# Weighing substitutions in a minibinder against a phage head-tail adapter

The surface this binder covers, on a phage head-tail adapter protein from Erysipelotrichaceae, combines a short helix, a strand bearing a tryptophan, and neighbouring loops. Its nonpolar side chains and accessible backbone groups lie among several arginines.

Target sequence: MRIADLTERVSFQKLVKESSFYGDKVVPGESFDQWANIKDKGVTETDSNGHVHEARELLVTVRSCLKTRSIAPDIYLMKYRESFYDITHIEVDSHYRRWITLHARRKTHGS

Starting binder sequence: SEQRAREFAAEILDGTRVVLGRIQEAANSGKSPEQIRAEILRIITNFQGNLKEVLKEDAEDEAAEAAAQQ

The two are predicted to dock like this:
């Protein structure tokens, strides 16, 4: 991965739990923008009925820094080209700590 | 550190080679002169914005590491 390969702009939106009299709820917190490399990993999935369909999953690589090291699957969503993505998995390069690669799946129900 | 600065310079140099290749590809694309100029500007603007953020982020990272060791 090279700096010049970061050609896409994404946003990471933190989700924050607020406790209230009526219980916990999740609200938008801080967000930040990042340059990223994005690869569309069309993954073929078979549903419970045996039907094969293409799942929309992105492989997203960003520079490792204070902000991007705080990204976690259940804490942040990714916004890219007006769509929201769940972060399903984060790969960490242990050798150089220069790059963070994450897997993002498009939200299919009112993203 | 001196090693971190050398590694960063190598990353910039490698990124510059990639950008020059993309500019050459745009020039040879067969598109109109206006389209070629617009694409080249986009390539340069994207890379410049990326470099500014990387430099800022790396400096912040070094400052945080130095503070954590005190």
């Amino acid at each position: 991965m090279r700096i010049a390969d970061l050609t896409e702009r994404v946003s990471f939106q933190k989700l924050v739990k607020e406790s209230s009299f009526y219980g916990d709820k999740v609200v938008p917190g801080e967000s930040f923008d990042q340059w990223a490399n994005i690869k569309d990993k069309g993954v073929t999935e078979t549903d419970s009925n045996g039907h094969v369909h293409e799942a929309r999953e992105l492989l997203v690589t960003v520079r490792s820094c204070l902000k991007t090291r705080s990204i976690a699957p259940d804490i942040y969503l990714m916004k890219y080209r007006e769509s929201f993505y769940d972060i399903t998995h984060i790969e960490v390069d242990s050798h150089y700590r220069r790059w963070i690669t994450l897997h993002a799946r498009r939200k299919t129900h009112g993203s | 550190s001196e090693q971190r600065a050398r590694e960063f310079a190598a990353e910039i140099l490698d990124g510059t080679r990639v950008v020059l290749g993309r500019i050459q590809e745009a020039a040879n694309s067969g598109k109109s002169p206006e389209q070629i100029r617009a694409e080249i500007l986009r390539i340069i603007t994207n890379f410049q914005g990326n470099l500014k953020e990387v430099l800022k982020e790396d400096a912040e990272d070094e400052a945080a590491e130095a503070a954590a060791q005190q």

All structures and binding effects described here are computed, not measured.

The 70-residue minibinder meets the target with two helices. On helix 1, Glu7, Glu11 and Asp14 pair with target arginines, while Val18 and Arg22 reach target Ala4. Helix 2 runs past target Trp35 and Ile3 toward Leu66 and Arg69. Each candidate is built from, and compared with, the best design so far, called the incumbent.

## 1. V18E

The V18E variant is predicted to bind about as tightly as the incumbent, here the starting design. On helix 1, Val18 rests against target Arg2 and Ala4. Glutamate keeps the Ala4 contact and forms a salt bridge with Arg2, but binder Asp58 loses its bridge to target Arg63. Gains and losses may cancel, and valine stays.

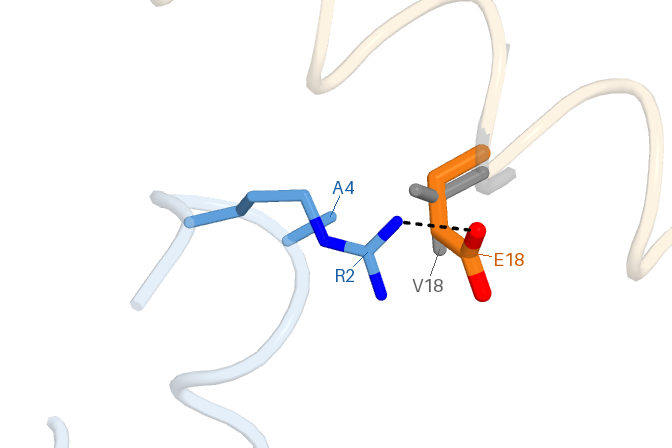
V18E beside target Arg2 and Ala4, with the old side chain gray, the new one orange and target residues blue. Throughout, dashed lines are the polar contacts of just the one model drawn; the description keeps to bonds found in a majority of the models.

## 2. E60W

With E60W, the modelled association seems to deteriorate. Glu60, on helix 2, only grazes target Leu66. The tryptophan variant cannot be placed reliably, so contacts do not explain the decline.

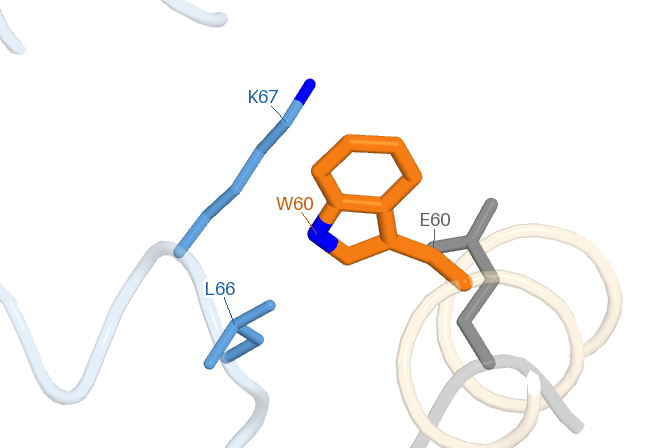
E60W with target Leu66 and Lys67.

## 3. E53Y

E53Y leaves the binder's predicted hold looser. Glu53, on helix 2, forms a salt bridge with target Arg9 and lies against Trp35. The variant's pose is uncertain, but tyrosine lacks the negative charge that complements arginine, a plausible cost.

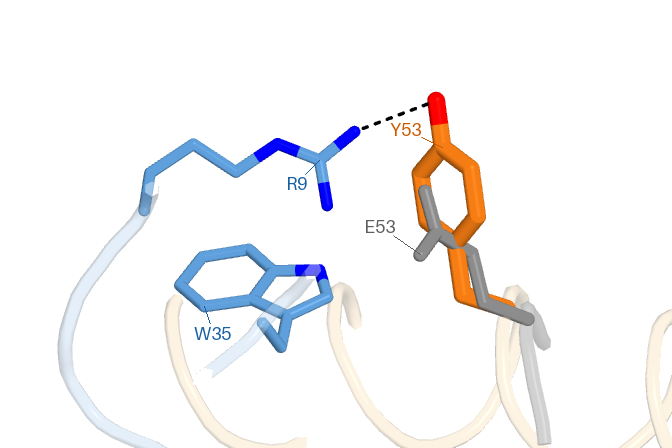
E53Y with target Arg9 and Trp35.

## 4. F8Y, E11W, N46L and N50L

With F8Y, E11W, N46L and N50L together, computed affinity decreases. Binder Glu11 pairs with target Arg63, and binder Asn46 and Asn50 hydrogen-bond to the target backbone. Their replacements cannot reproduce that chemistry, although with no dependable pose and several changes at once, none can be singled out.

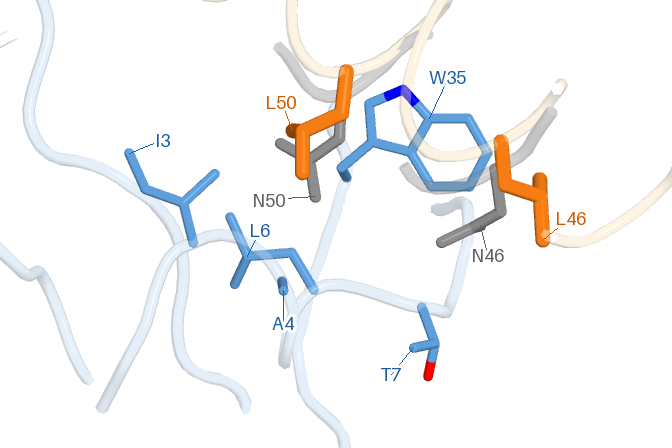
N50L and N46L with target Ile3, Ala4, Leu6, Thr7 and Trp35.

## 5. F8W, N46S, N50H and E57L

The combination of F8W, N46S, N50H and E57L is predicted to reduce affinity. It replaces the same asparagines, enlarges binder Phe8 near target Ile3, and removes the group through which binder Glu57 hydrogen-bonds to target Gln34. Disturbed polar contacts may contribute, but the bound arrangement is unresolved.

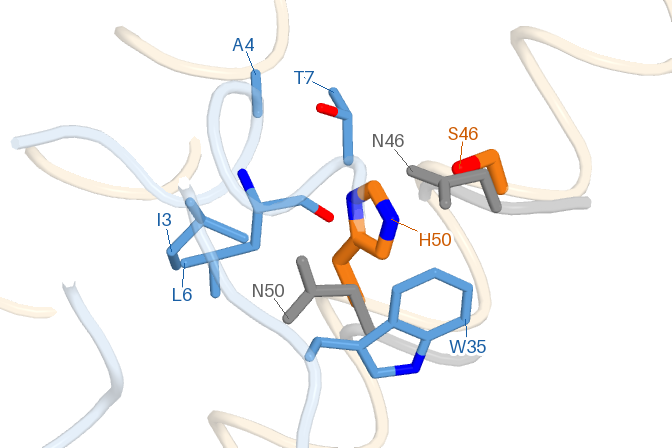
N50H and N46S with target Ile3, Ala4, Leu6, Thr7 and Trp35.

## 6. N46I

N46I: a better binder, by prediction. Asn46, on helix 2, hydrogen-bonds to the backbone of target Thr7 and touches Trp35. Isoleucine gives up the bond and packs against both residues. A branched hydrocarbon probably suits the neighbouring indole ring, and it sheds water more cheaply than an amide. N46I is carried forward in the new incumbent.

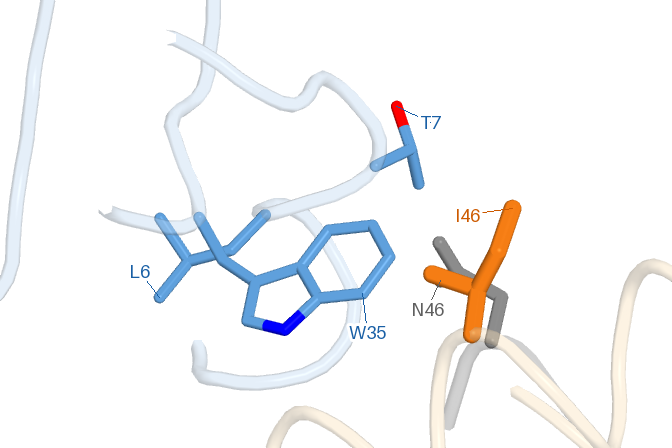
N46I with target Leu6, Thr7 and Trp35.

## 7. G49F

The complex with the G49F variant is predicted to be less tight than the incumbent's. Gly49, on helix 2, scarcely reaches target Trp35, whereas phenylalanine lies against it. The contacts do not account for the loss, a reminder that extra aromatic packing need not help.

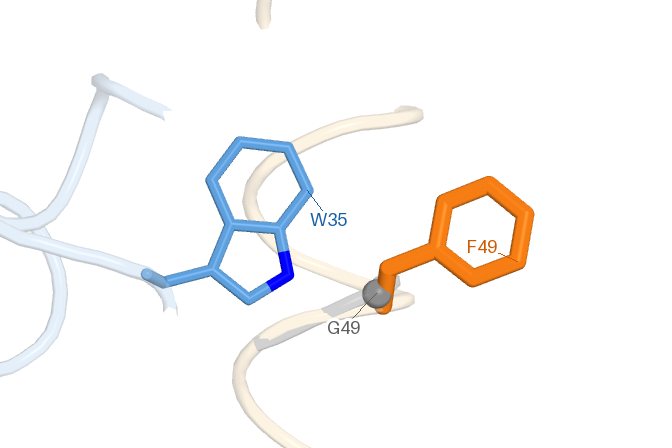
G49F with target Trp35.

## 8. V18W

With V18W, the computed association appears to weaken. Tryptophan touches target Arg2 and Ala4 as valine does, but binder Arg22, a helical turn away, loses its contacts with target Ala4 and Asp5. The large ring may crowd this end of the interface.

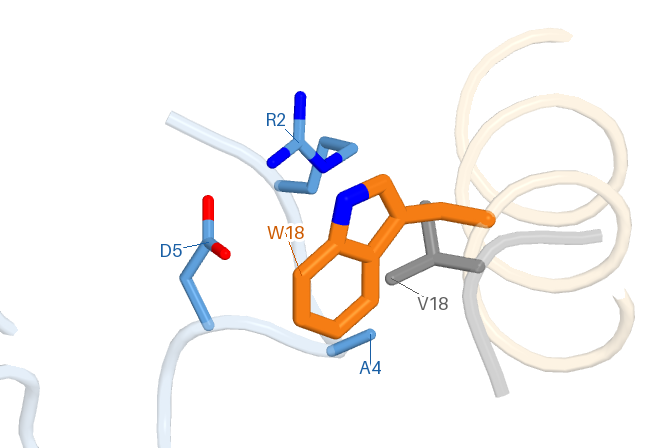
V18W with target Arg2, Ala4 and Asp5.

## 9. R22H

R22H leaves the predicted hold about as it was. Binder Arg22 hydrogen-bonds to the backbone of target Ala4 and pairs with Asp5, while histidine makes no lasting contact. Elsewhere, target Arg63 exchanges binder Glu11 for Glu57 and Asp58. Either that shift compensates or binder Arg22 contributes little, so its lost contacts alone may not explain V18W. The incumbent stays.

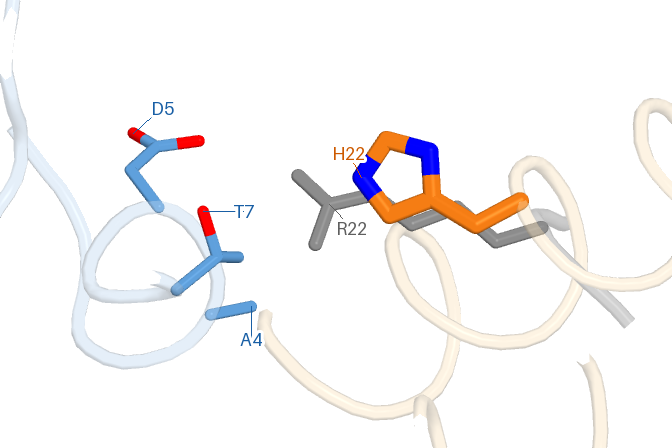
R22H with target Ala4, Asp5 and Thr7.

## 10. E57P

The E57P variant's computed affinity decreases sharply. Binder Glu57 hydrogen-bonds to target Gln34 and rests on Cys65. No trustworthy pose emerges, but proline lacks both the carboxylate and the backbone amide hydrogen, so it may distort helix 2 as well as losing the bond.

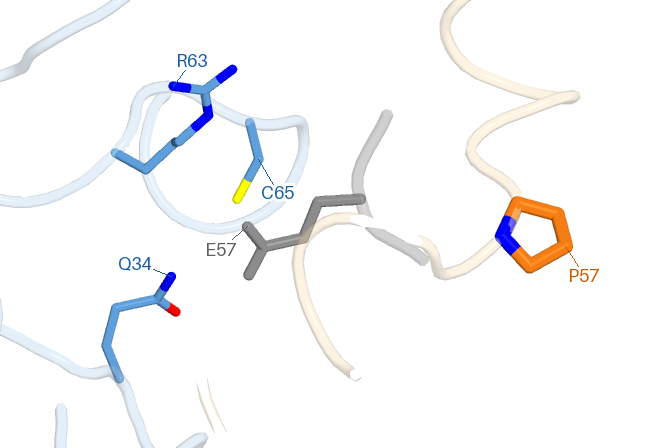
E57P laid onto the earlier design's pose, with target Gln34, Arg63 and Cys65.

## 11. E7K, V19F, N50D and V54L

Together, E7K, V19F, N50D and V54L are predicted to reduce affinity greatly. Binder Lys7 reverses a charge that pairs with target Arg98, Asp50 removes a hydrogen-bond donor near the target backbone, and binder positions 19 and 54 gain bulk. Any of these could hurt, and the uncertain structure cannot separate them.

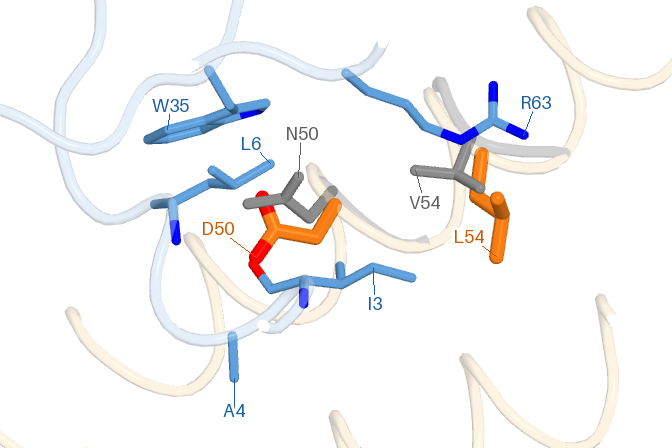
N50D and V54L with target Ile3, Ala4, Leu6, Trp35 and Arg63.

## 12. I46F

I46F: a lower expected affinity. Binder Ile46 contacts target Thr7 and Trp35, and phenylalanine extends that reach to Ala4 and Leu6. Meanwhile, binder Asn50 stops packing against target Leu6. The ring may intrude on its neighbour, suggesting that shape matters here as well as hydrophobicity.

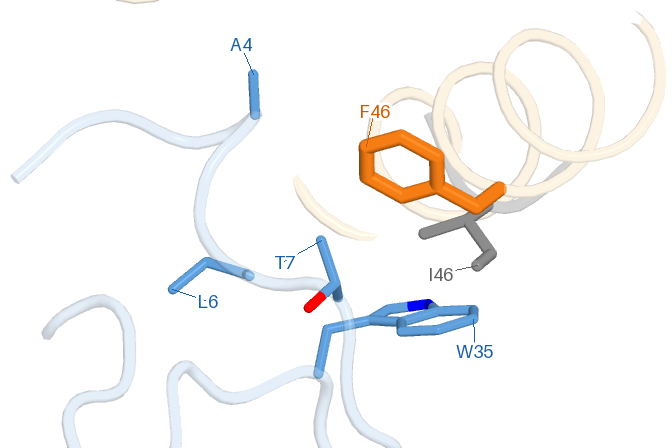
I46F with target Ala4, Leu6, Thr7 and Trp35.

## 13. F47D

The F47D variant is modelled to bind less tightly than the incumbent. Phe47, on helix 2, only brushes target Ile3 and Ala4, and aspartate only brushes Ala4. Such faint contacts explain little. A charge may be costly in these nonpolar surroundings, or the ring may support the binder's own fold.

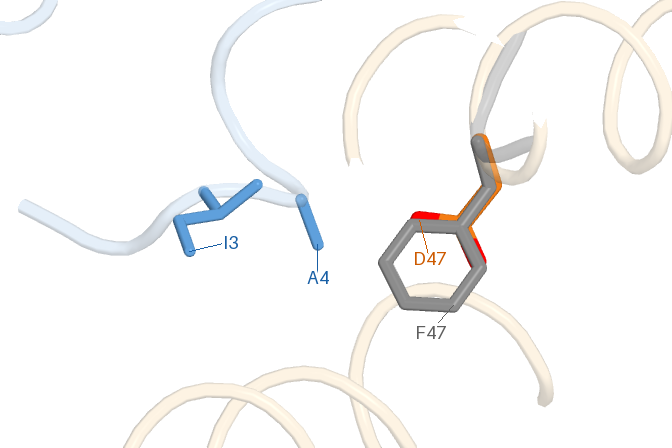
F47D with target Ile3 and Ala4.

## 14. E7K, V18R, N50W and E57M

With E7K, V18R, N50W and E57M, the predicted association deteriorates severely. Positive charges replace side chains that face target Arg98 and Arg2, while the hydrogen-bonding groups of binder Asn50 and Glu57 are removed. Repulsion and crowding are reasonable suspects, though there is no reliable pose to check them against.

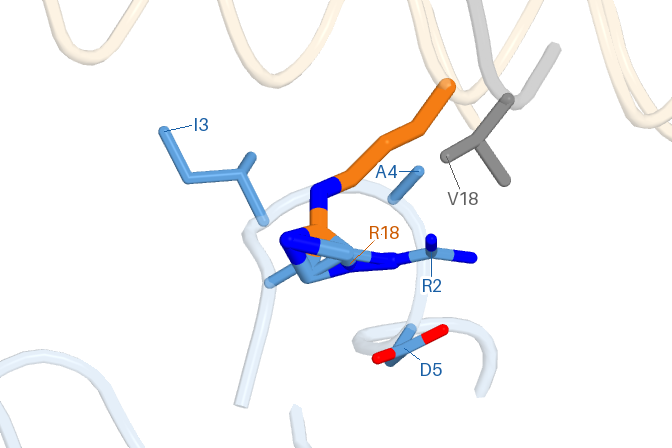
V18R with target Arg2, Ile3, Ala4 and Asp5.

## 15. I46D, F47M, E57Y and A64M

I46D, F47M, E57Y and A64M leave the computed hold much looser. All lie on helix 2. Aspartate puts a charge where isoleucine meets target Trp35, and tyrosine replaces the acid bonded to target Gln34. The variant's placement is doubtful, and each substitution's share is unknown.

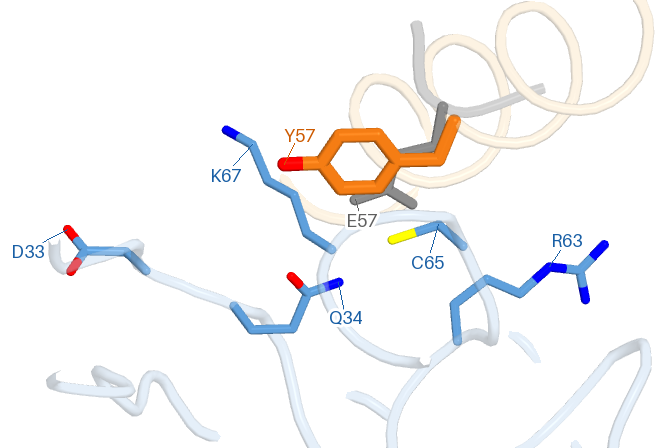
E57Y with target Asp33, Gln34, Arg63, Cys65 and Lys67.

## 16. E53I

The E53I variant's predicted affinity falls steeply. Isoleucine could in principle touch target Trp35 as glutamate does, but cannot form its salt bridge with target Arg9. Although the pose is unsettled, this result and E53Y both suggest that binder position 53 needs an acid.

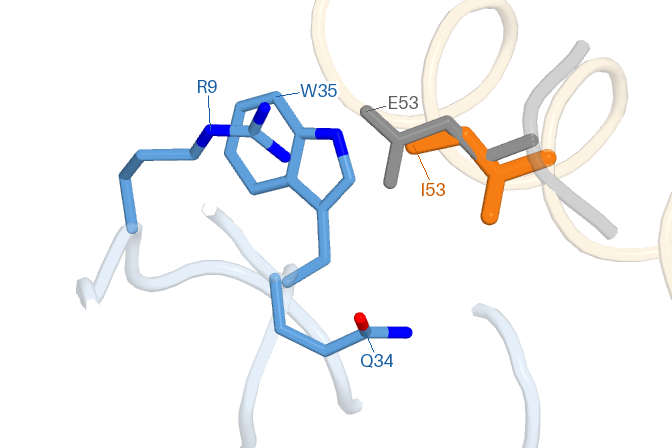
E53I with target Arg9, Gln34 and Trp35.

## 17. E53D

E53D is predicted to enhance affinity greatly. Aspartate gives up glutamate's packing against target Trp35, keeps the salt bridge with Arg9 and also pairs with Arg63. Target Arg63 loses binder Glu11 but gains Asn50 and Glu57 as partners. The shorter acid appears to organize a better polar network around these arginines. This candidate, carrying N46I and E53D, becomes the incumbent.

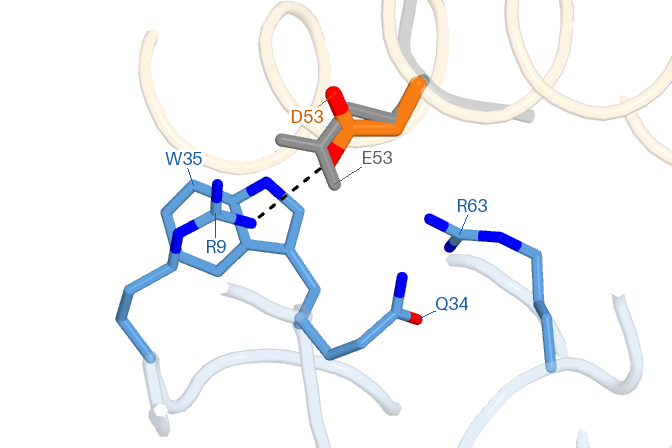
E53D with target Arg9, Gln34, Trp35 and Arg63.

## 18. F8L, G15S, N50Q and D53E

F8L, G15S, N50Q and D53E: a tighter predicted binder. On helix 1, Leu8 hardly meets the target, while Ser15 hydrogen-bonds to the backbone of target Ile3 and Ala4, where glycine made only slight contact. Binder Gln50 loses asparagine's bond to target Arg63 but bonds to the backbone of Ile3 as well as Leu6.

The restored binder Glu53 also lets go of target Arg63, keeps Arg9, and hydrogen-bonds to Gln34 and the Trp35 backbone. Binder Glu11 again pairs with target Arg63. Better backbone recognition may outweigh the loss of aspartate, but no substitution is isolated. The whole set is carried forward.

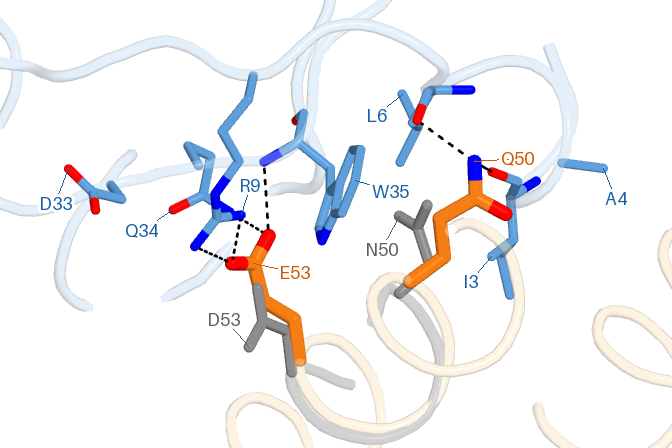
N50Q and D53E with target Ile3, Ala4, Leu6, Arg9, Gln34 and Trp35.

## 19. V54D

The complex with the V54D variant is predicted to be far less tight than the incumbent's. Val54, on helix 2, sits against target Ile3. Aspartate keeps that contact and adds a salt bridge to target Arg63, but binder Glu11 and Asp14 lose their bridges to target Arg63 and Arg2, respectively. Burying a carboxylate beside isoleucine probably costs more than the new pairing returns. Valine stays.

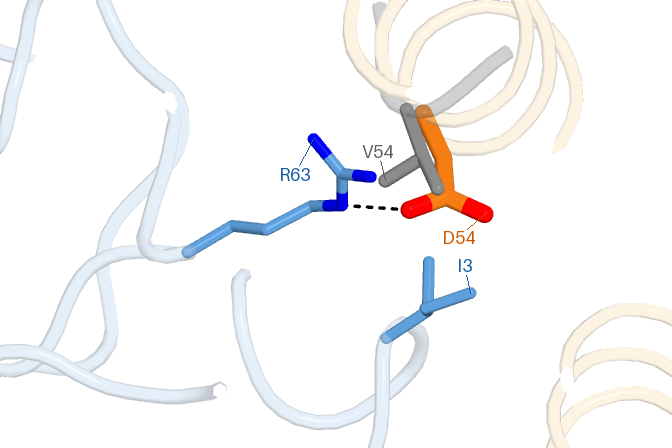
V54D with target Ile3 and Arg63.

## The final design and what the target favors

Candidate 18 is the best overall, with a confidently modelled interface and far better predicted binding than the start. It carries F8L, G15S, N46I and N50Q, with position 53 back at glutamate.

Final binder sequence: SEQRARELAAEILDSTRVVLGRIQEAANSGKSPEQIRAEILRIITIFQGQLKEVLKEDAEDEAAEAAAQQ

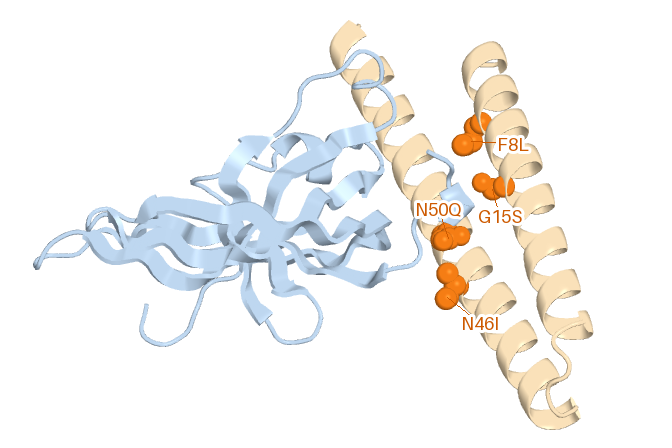
The final complex, with the target pale blue, the binder pale orange and side chains that differ from the start as orange spheres.

The predictions favor compact nonpolar side chains at the centre of the interface: binder Ile46 against target Trp35, and binder Val54 against target Ile3. They also favor an acid at binder position 53, facing target Arg9. Aspartate does much better in the direct comparison, although glutamate serves in the best combination. That combination places binder Ser15 and Gln50 where they hydrogen-bond to the target backbone around Ile3, with their separate contributions untested.

Around this centre, binder Glu7, Glu11, Asp14 and Asp61 complement target Arg98, Arg63, Arg2 and Arg69, respectively, while binder positions 18 and 22 tolerate some change. On the binder, the predictions argue against large aromatics at 18, 46, 49 and 60, aspartate at 47 or 54, uncharged residues at 53, and proline at 57.